A protein surface built largely from helices poses an awkward chemical problem. Charged and polar side chains sit beside greasy ones, and a binder that covers them has to make up for the water it displaces. Here the surface belongs to the tRNA-specific adenosine deaminase of Candidatus Hamiltonella defensa, and the binder is a nanobody.

The target: MNIKTLPAPDSELDHHYWMRHALSLAEQAQASGEVPIGAVVVVNNQSIGEGWNQSVMCHDPTAHAEIIALRQAGRHQKNYRLVNATLYVTLEPCMMCVGAIMHSRIRGLVYGAPDPKKGGVAFLTRMMNIQVKRIDIKTDVLSQTCSRMLVDFFQQRRREQKAQVLKK

The starting nanobody: QVQLVESGGGLVQAGGSLRLSCAASGSSLSILLYGWYRQAPGKQRDFLAVIYSGGSTDYADSVKGRFTISRDNAKNTAYLQMNSLKVEDTAVYYCAAKVPGRPAYDYWGQGTQVTVSS

Modelled complex:
């Protein structure tokens, strides 16, 4: 670090910076053989909760990146209500995670790649009520990068499974 | 911990090229991503490029097509190839890296000056 202090991130509302942070967490999931999904909860331009997918490692179908990040944020704030926080996640949350997001009273949701098969946000917008409309939702932040990471993971996983079957 | 050292800066004519290097050092290095940023006098730091451990990249619109980020994981080094340089590319260039942790830790180099003359 030079003598002059540099702010990090570059701006308080830099969604690309925080999505890159979430992508670095997705890389940790991938390194552990997990689906590469990462999430971060941000308040006042600071990370207060981080998660990446751990469903296989933890033997827990609820151990999604969003759930882990929200739990960490709740412990950090000593409050399950995460008012003024924004959740960044690399993939559109599923319906389970949408429910958790709504319970957290979070102010903003930013996600990268859409999930046409399992995404809950499109379903959420069709069923919106007053509480749901209080969440600022931004989509498609670094979506190509987020999608490529997922596609590459599943293609490699299919190749590895084929190789194991052929050896038997 | 992790230390980052940038090199390869200097004076170059407009239209020219430079290649910056960012060498990471430390024990048990696991670099999740490298990023390049720059800061011109009196301006905020601008994002330029990022490369993840799997090789995926992203670029700021202002440098897309002219700058290329790459990494050599065996050498724990990132590179920024800068082509078709313009006077407005004059800045101090900073390398950044994220390593695993809770939260993930950001490390920054001290910066290297790039000056593009007309």
């Amino acid at each position: 670090m030079n003598i002059k202090t540099l702010p990090a991130p570059d701006s308080e509302l830099d969604h690309h910076y925080w999505m890159r942070h979430a992508l670095s967490l997705a890389e940790q999931a991938q390194a552990s053989g997990e689906v590469p999904i990462g999430a971060v909860v941000v308040v006042n331009n600071q990370s207060i909760g981080e998660g990446w997918n751990q469903s296989v490692m933890c033997h827990d179908p609820t151990a999604h990146a969003e759930i882990i990040a929200l739990r960490q944020a709740g412990r950090h704030q000593k409050n399950y209500r995460l008012v003024n926080a924004t959740l960044y996640v690399t993939l559109e949350p599923c319906m389970m995670c949408v429910g958790a997001i709504m319970h957290s009273r979070i102010r903003g949701l930013v996600y990268g790649a859409p999930d046409p098969k399992k995404g809950g946000v499109a379903f959420l917008t069709r069923m919106m009520n007053i509480q749901v409309k209080r969440i600022d939702i931004k989509t498609d932040v670094l979506s190509q990068t987020c999608s490529r990471m997922l596609v590459d993971f599943f293609q490699q996983r299919r190749r590895e499974q084929k190789a194991q079957v052929l050896k038997k | 911990q992790v230390q980052l050292v940038e090199s390869g800066g200097g004076l170059v004519q407009a239209g020219g090229s430079l290649r910056l290097s960012c060498a990471a050092s430390g024990s048990s290095l696991s670099i999740l991503l490298y990023g390049w940023y720059r800061q011109a006098p009196g301006k905020q730091r601008d994002f330029l490029a990022v490369i993840y451990s799997g090789g995926s990249t992203d670029y700021a619109d202002s440098v897309k097509g002219r700058f290329t980020i790459s990494r050599d994981n065996a050498k724990n080094t990132a590179y920024l190839q800068m082509n078709s340089l313009k006077v407005e590319d004059t800045a101090v260039y900073y390398c950044a890296a994220k390593v695993p942790g809770r939260p993930a830790y950001d490390y920054w180099g001290q910066g290297t000056q790039v000056t593009v003359s007309s």

Every structure and outcome below is a computer prediction, with nothing measured at the bench. Each round makes one or more swaps in the parent sequence, meaning the best design so far. Residues are numbered sequentially along each chain, without an antibody numbering scheme.

## Round 1: Lysine to methionine

What does K98→M do in the binder's CDR3? It gives a poorer predicted binder. The lysine lies against the target's H21 and hydrogen bonds to it. Methionine has similar reach but no amine, which may matter here, though the variant has no reliable pose to inspect.

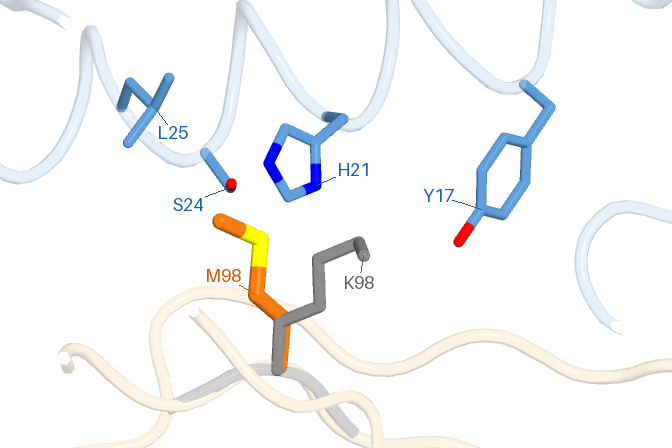
K98→M overlaid on the parent's pose near target Y17, H21, S24 and L25, with the old side chain gray, the new one orange and the target blue. Each close-up shows one of several predicted models, with close polar atoms joined by dashes; only those that persist from model to model count as bonds in the text.

## Round 2: Swaps in two loops

How does V50→D/R102→Q fare? It is expected to be a much weaker binder. In the parent, V50 of CDR2 rests on the target's R20, and R102 of CDR3 on its Q72. Aspartate beside arginine sounds attractive, but no convincing complex emerges, and either swap could be responsible.

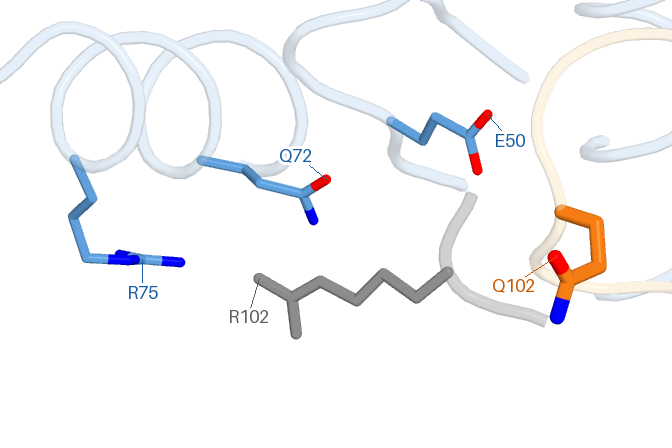
R102→Q overlaid on the parent's pose near target E50, Q72 and R75.

## Round 3: An acid becomes a ring

What about D106→Y in CDR3? It is predicted to be damaging. The aspartate hydrogen bonds to the target's Y17, and a bulky, neutral ring may be a poor substitute for that compact acceptor. The variant's placement is uncertain.

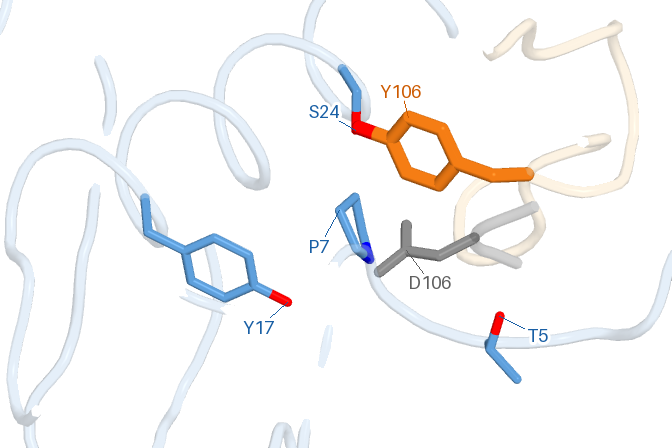
D106→Y with target T5, P7, Y17 and S24.

## Round 4: Arginine to serine

What happens with R102→S alone? The swap is expected to hurt. Serine probably cannot reach the target's Q72 as arginine does, and it also drops the positive charge. Without a dependable pose, these explanations cannot be separated.

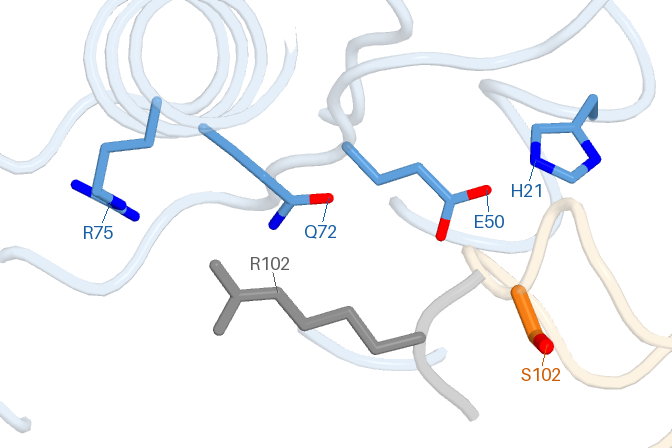
R102→S overlaid on the parent's pose near target H21, E50, Q72 and R75.

## Round 5: A pair in CDR2

Does Y52→L/D58→N suit this surface? It yields a far poorer predicted binder, with no settled pose. The binder's Y52 lies across target L23 and E27, while D58 only grazes L142 and T145. Losing the broad ring is a plausible cause, but the lost charge may also count.

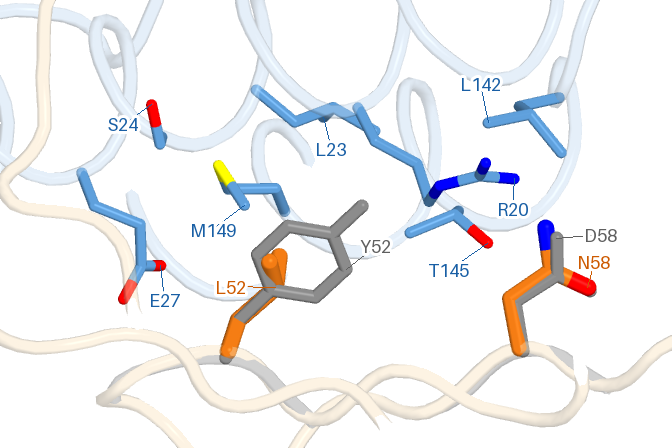
Y52→L/D58→N overlaid on the parent's pose near target R20, L23, S24, E27, L142, T145 and M149.

## Round 6: The basic residues of CDR3

Can K98→T/R102→H stand in for the originals? The pair is predicted to be highly damaging. Both replacements are shorter and largely uncharged, so the contacts with target H21 and Q72 may go together. The model cannot place this variant with confidence.

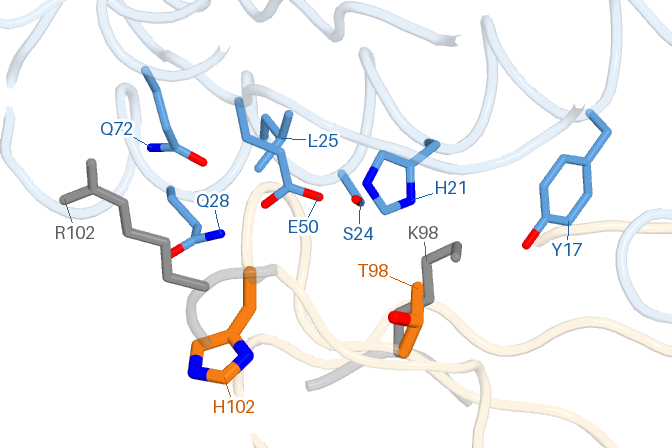
K98→T/R102→H overlaid on the parent's pose near target Y17, H21, S24, L25, Q28, E50 and Q72.

## Round 7: Leucine to asparagine

How much does L33→N in CDR1 matter? It is expected to hurt badly, and no clear pose survives. The leucine merely brushes target R20 and S24, so its contacts do not explain the loss. Perhaps it supports the nanobody's own loops in a way polar asparagine cannot.

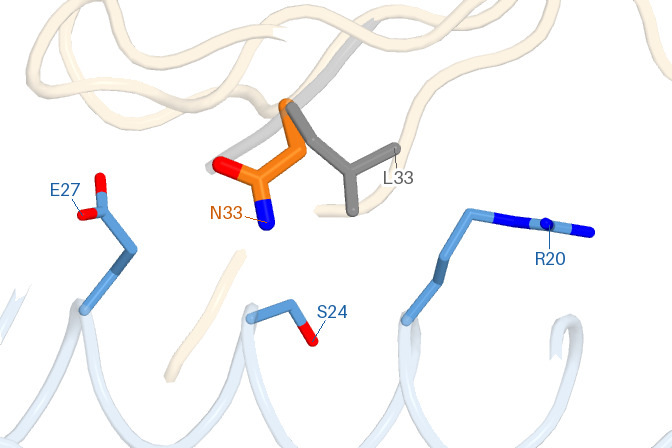
L33→N overlaid on the parent's pose near target R20, S24 and E27.

## Round 8: Serine to arginine

What does S30→R bring to CDR1? The result is a better predicted binder, and it becomes the parent sequence. Serine has no consistent contact, whereas arginine reaches the target's A31, packing against it and hydrogen bonding to its backbone.

The pose also shifts. The binder's L32 trades target S24 for E27, Y52 gains M149, and D58 forms a salt bridge with R20. Meanwhile the binder's V50 leaves R20 and G54 loses its backbone hydrogen bond to E27. The benefit may owe as much to this reseating as to the arginine's own contacts.

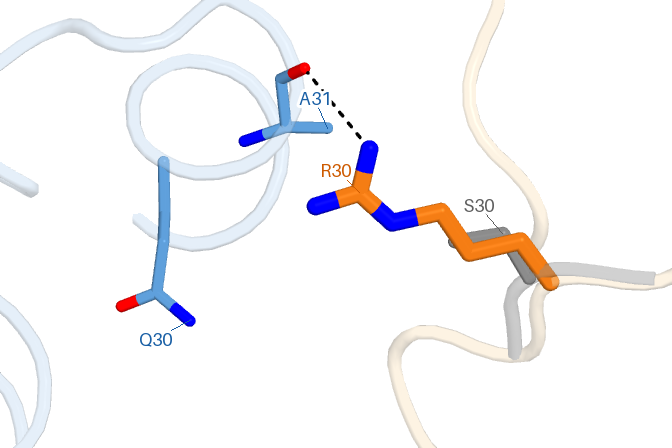
S30→R near target Q30 and A31, with the old binder overlaid on the new pose.

## Round 9: A larger ring and an acid

Is there room for Y52→W/S53→D in CDR2? This is expected to be a far weaker binder, and it lacks a credible pose. The binder's Y52 now touches target L23, E27, T145 and M149, while S53 hydrogen bonds to E27 through both backbone and side chain. Tryptophan might crowd the site, aspartate might repel E27, or both.

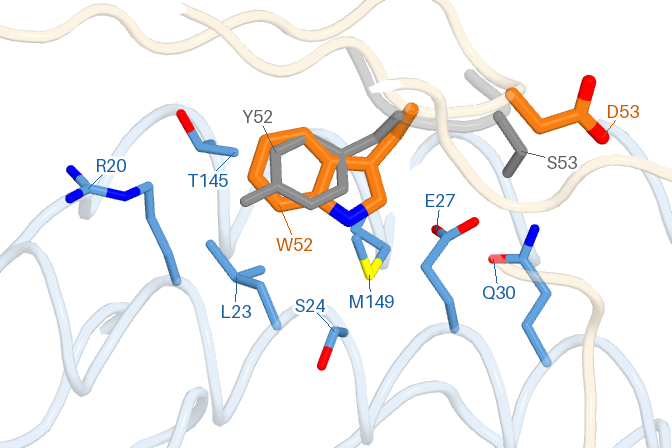
Y52→W/S53→D overlaid on the parent's pose near target R20, L23, S24, E27, Q30, T145 and M149.

## Round 10: A longer acid

What comes of D58→E in CDR2? It is predicted to be severely damaging. Glutamate keeps the salt bridge to target R20 and the packing on L142, but the nanobody moves. Some starting contacts return, including binder K98's hydrogen bond to H21, while R30 stops packing on target A31, L32 on E27 and Y52 on T145. The extra methylene seems to preserve the charge pair at the expense of the wider fit.

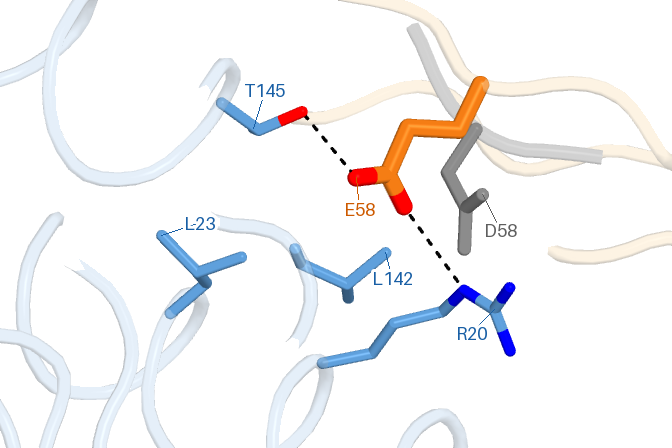
D58→E with target R20, L23, L142 and T145.

## Round 11: Arginine to tyrosine

Can R30→Y serve in CDR1? It makes a much poorer predicted binder, with no trustworthy pose. A stiff ring probably cannot reproduce the flexible arginine's approach to the backbone of target A31. Size alone does not appear to be enough.

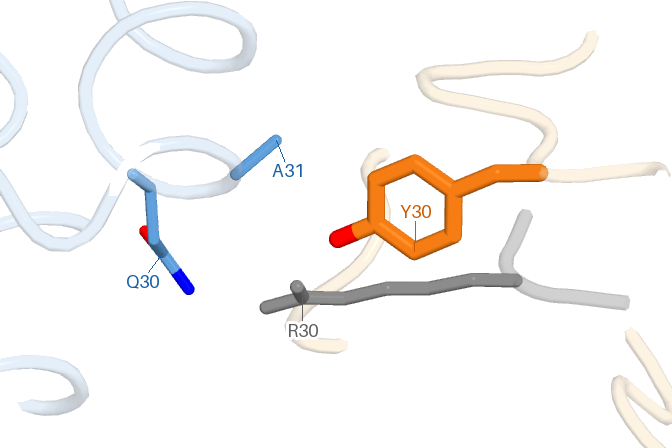
R30→Y with target Q30 and A31.

## Round 12: Methionine with serine

How does K98→M/A104→S fare in CDR3? It is predicted to be advantageous, and both swaps are carried forward. In the parent's shifted pose, K98 lies on target S24, and methionine extends that packing to E27. Binder A104 packs on Q28, whereas serine only skims H21. The loop's backbone gains hydrogen bonds, from V99 and R102 to target Q28 and from P103 to S24.

K98→M alone was unfavorable in round 1, when the lysine had a hydrogen bond to lose. Both the parent and the accompanying swap differ now, so neither can claim the reversal alone.

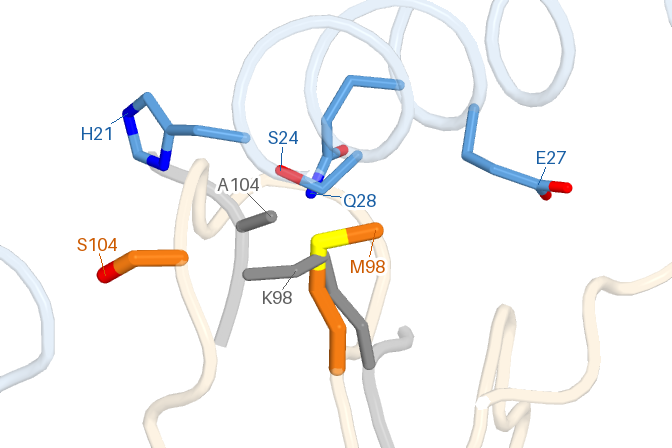
K98→M/A104→S with target H21, S24, E27 and Q28.

## Round 13: Two alanines

What follows from S53→A/P100→A? A much weaker binder is expected, and its pose is unresolved. Alanine lacks the hydroxyl that lets S53 in CDR2 hydrogen bond with target E27 and Q30. In CDR3, it replaces a loop-stiffening proline that rests on target A31. Either loss could be costly.

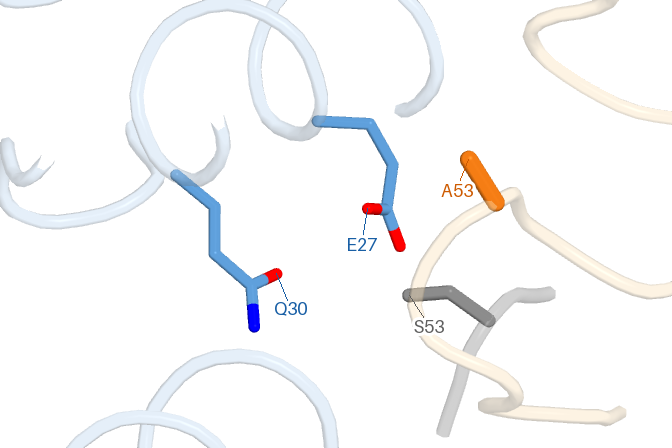
S53→A overlaid with target E27 and Q30.

## Round 14: Polar residues in CDR3

Does V99→N/P103→T change the picture? The pair is expected to hurt. Asparagine keeps the backbone hydrogen bond to target Q28. Threonine retains packing on target L25, adds E50 and W52, and hydrogen bonds to E50, but gives up proline's backbone bond to S24. Elsewhere, binder R30 loses its packing on A31, Q44 leaves P7, and S53 loses its bond to Q30. The new local contacts apparently fail to cover these losses.

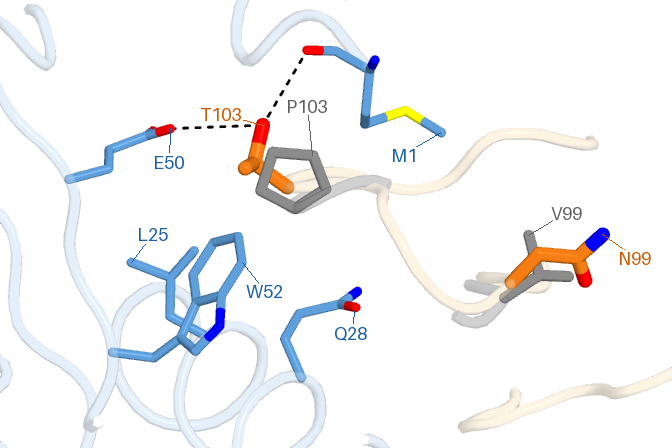
V99→N/P103→T with target M1, L25, Q28, E50 and W52.

## Round 15: Added bulk in CDR2

What about G54→S/S56→I? This is expected to be a stronger binder, and both swaps stay. Binder position 54 remains at the fringe of target D152. S56 hardly reaches T145 and R148, but isoleucine packs against R148 and M149, plausibly covering their nonpolar portions. That makes it the likelier contributor, though it is not tested alone.

The binder's L33 also gains packing on target E27, and M98 on Q28. The gain comes despite losing R30's packing on A31, S53's bond to Q30 and D58's salt bridge with R20.

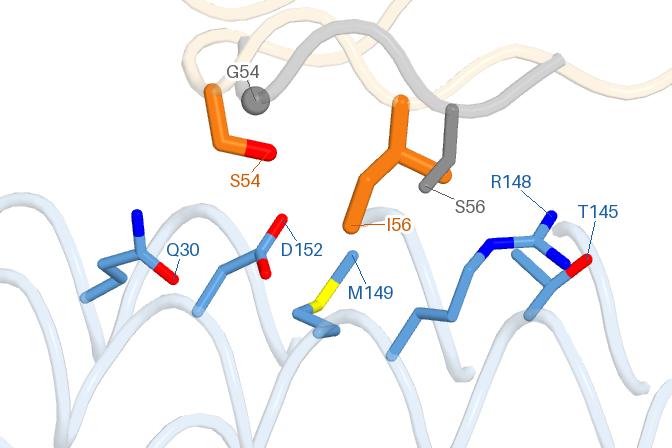
G54→S/S56→I with target Q30, T145, R148, M149 and D152.

## What this target wants

The best design carries S30→R/G54→S/S56→I/K98→M/A104→S. It is a far better predicted binder than the start, with a confidently modelled interface.

Its sequence: QVQLVESGGGLVQAGGSLRLSCAASGSSLRILLYGWYRQAPGKQRDFLAVIYSSGITDYADSVKGRFTISRDNAKNTAYLQMNSLKVEDTAVYYCAAMVPGRPSYDYWGQGTQVTVSS

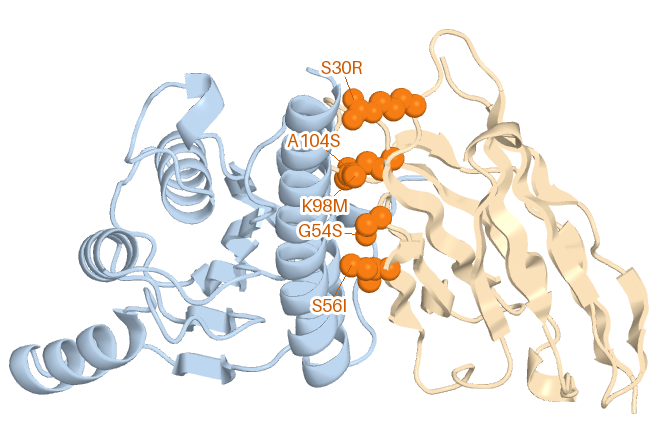
The whole final complex, with the target pale blue, the binder pale orange and side chains that differ from the start as orange spheres.

The predictions favor a binder that covers the target helix from R20 to A31 and reaches across to T145, R148 and M149. Binder Y52 spans both regions, with nonpolar packing from L32, L33, I56 and M98 around it. Hydrogen bonds come from the small, neutral S53 to target E27, and from the CDR3 backbone at V99, G101, R102 and P103 to target Q28 and S24. In the framework, F47 rests on target R20, while Y37, R45 and W108, along with CDR3's Y105, cover the target's N-terminal residues.

The predictions also favor arginine over serine or tyrosine at binder position 30, and aspartate over glutamate at 58, although neither is a main contact in the final pose. They discourage asparagine at 33 and, on the starting pose, shortening R102 or putting tyrosine at 106. Changes to Y52, S53 and the CDR3 prolines also fare poorly, though only paired swaps test them. Above all, the modelled results favor judging each side chain within its current pose, since a swap that keeps or adds a local bond can still unsettle the rest of the interface.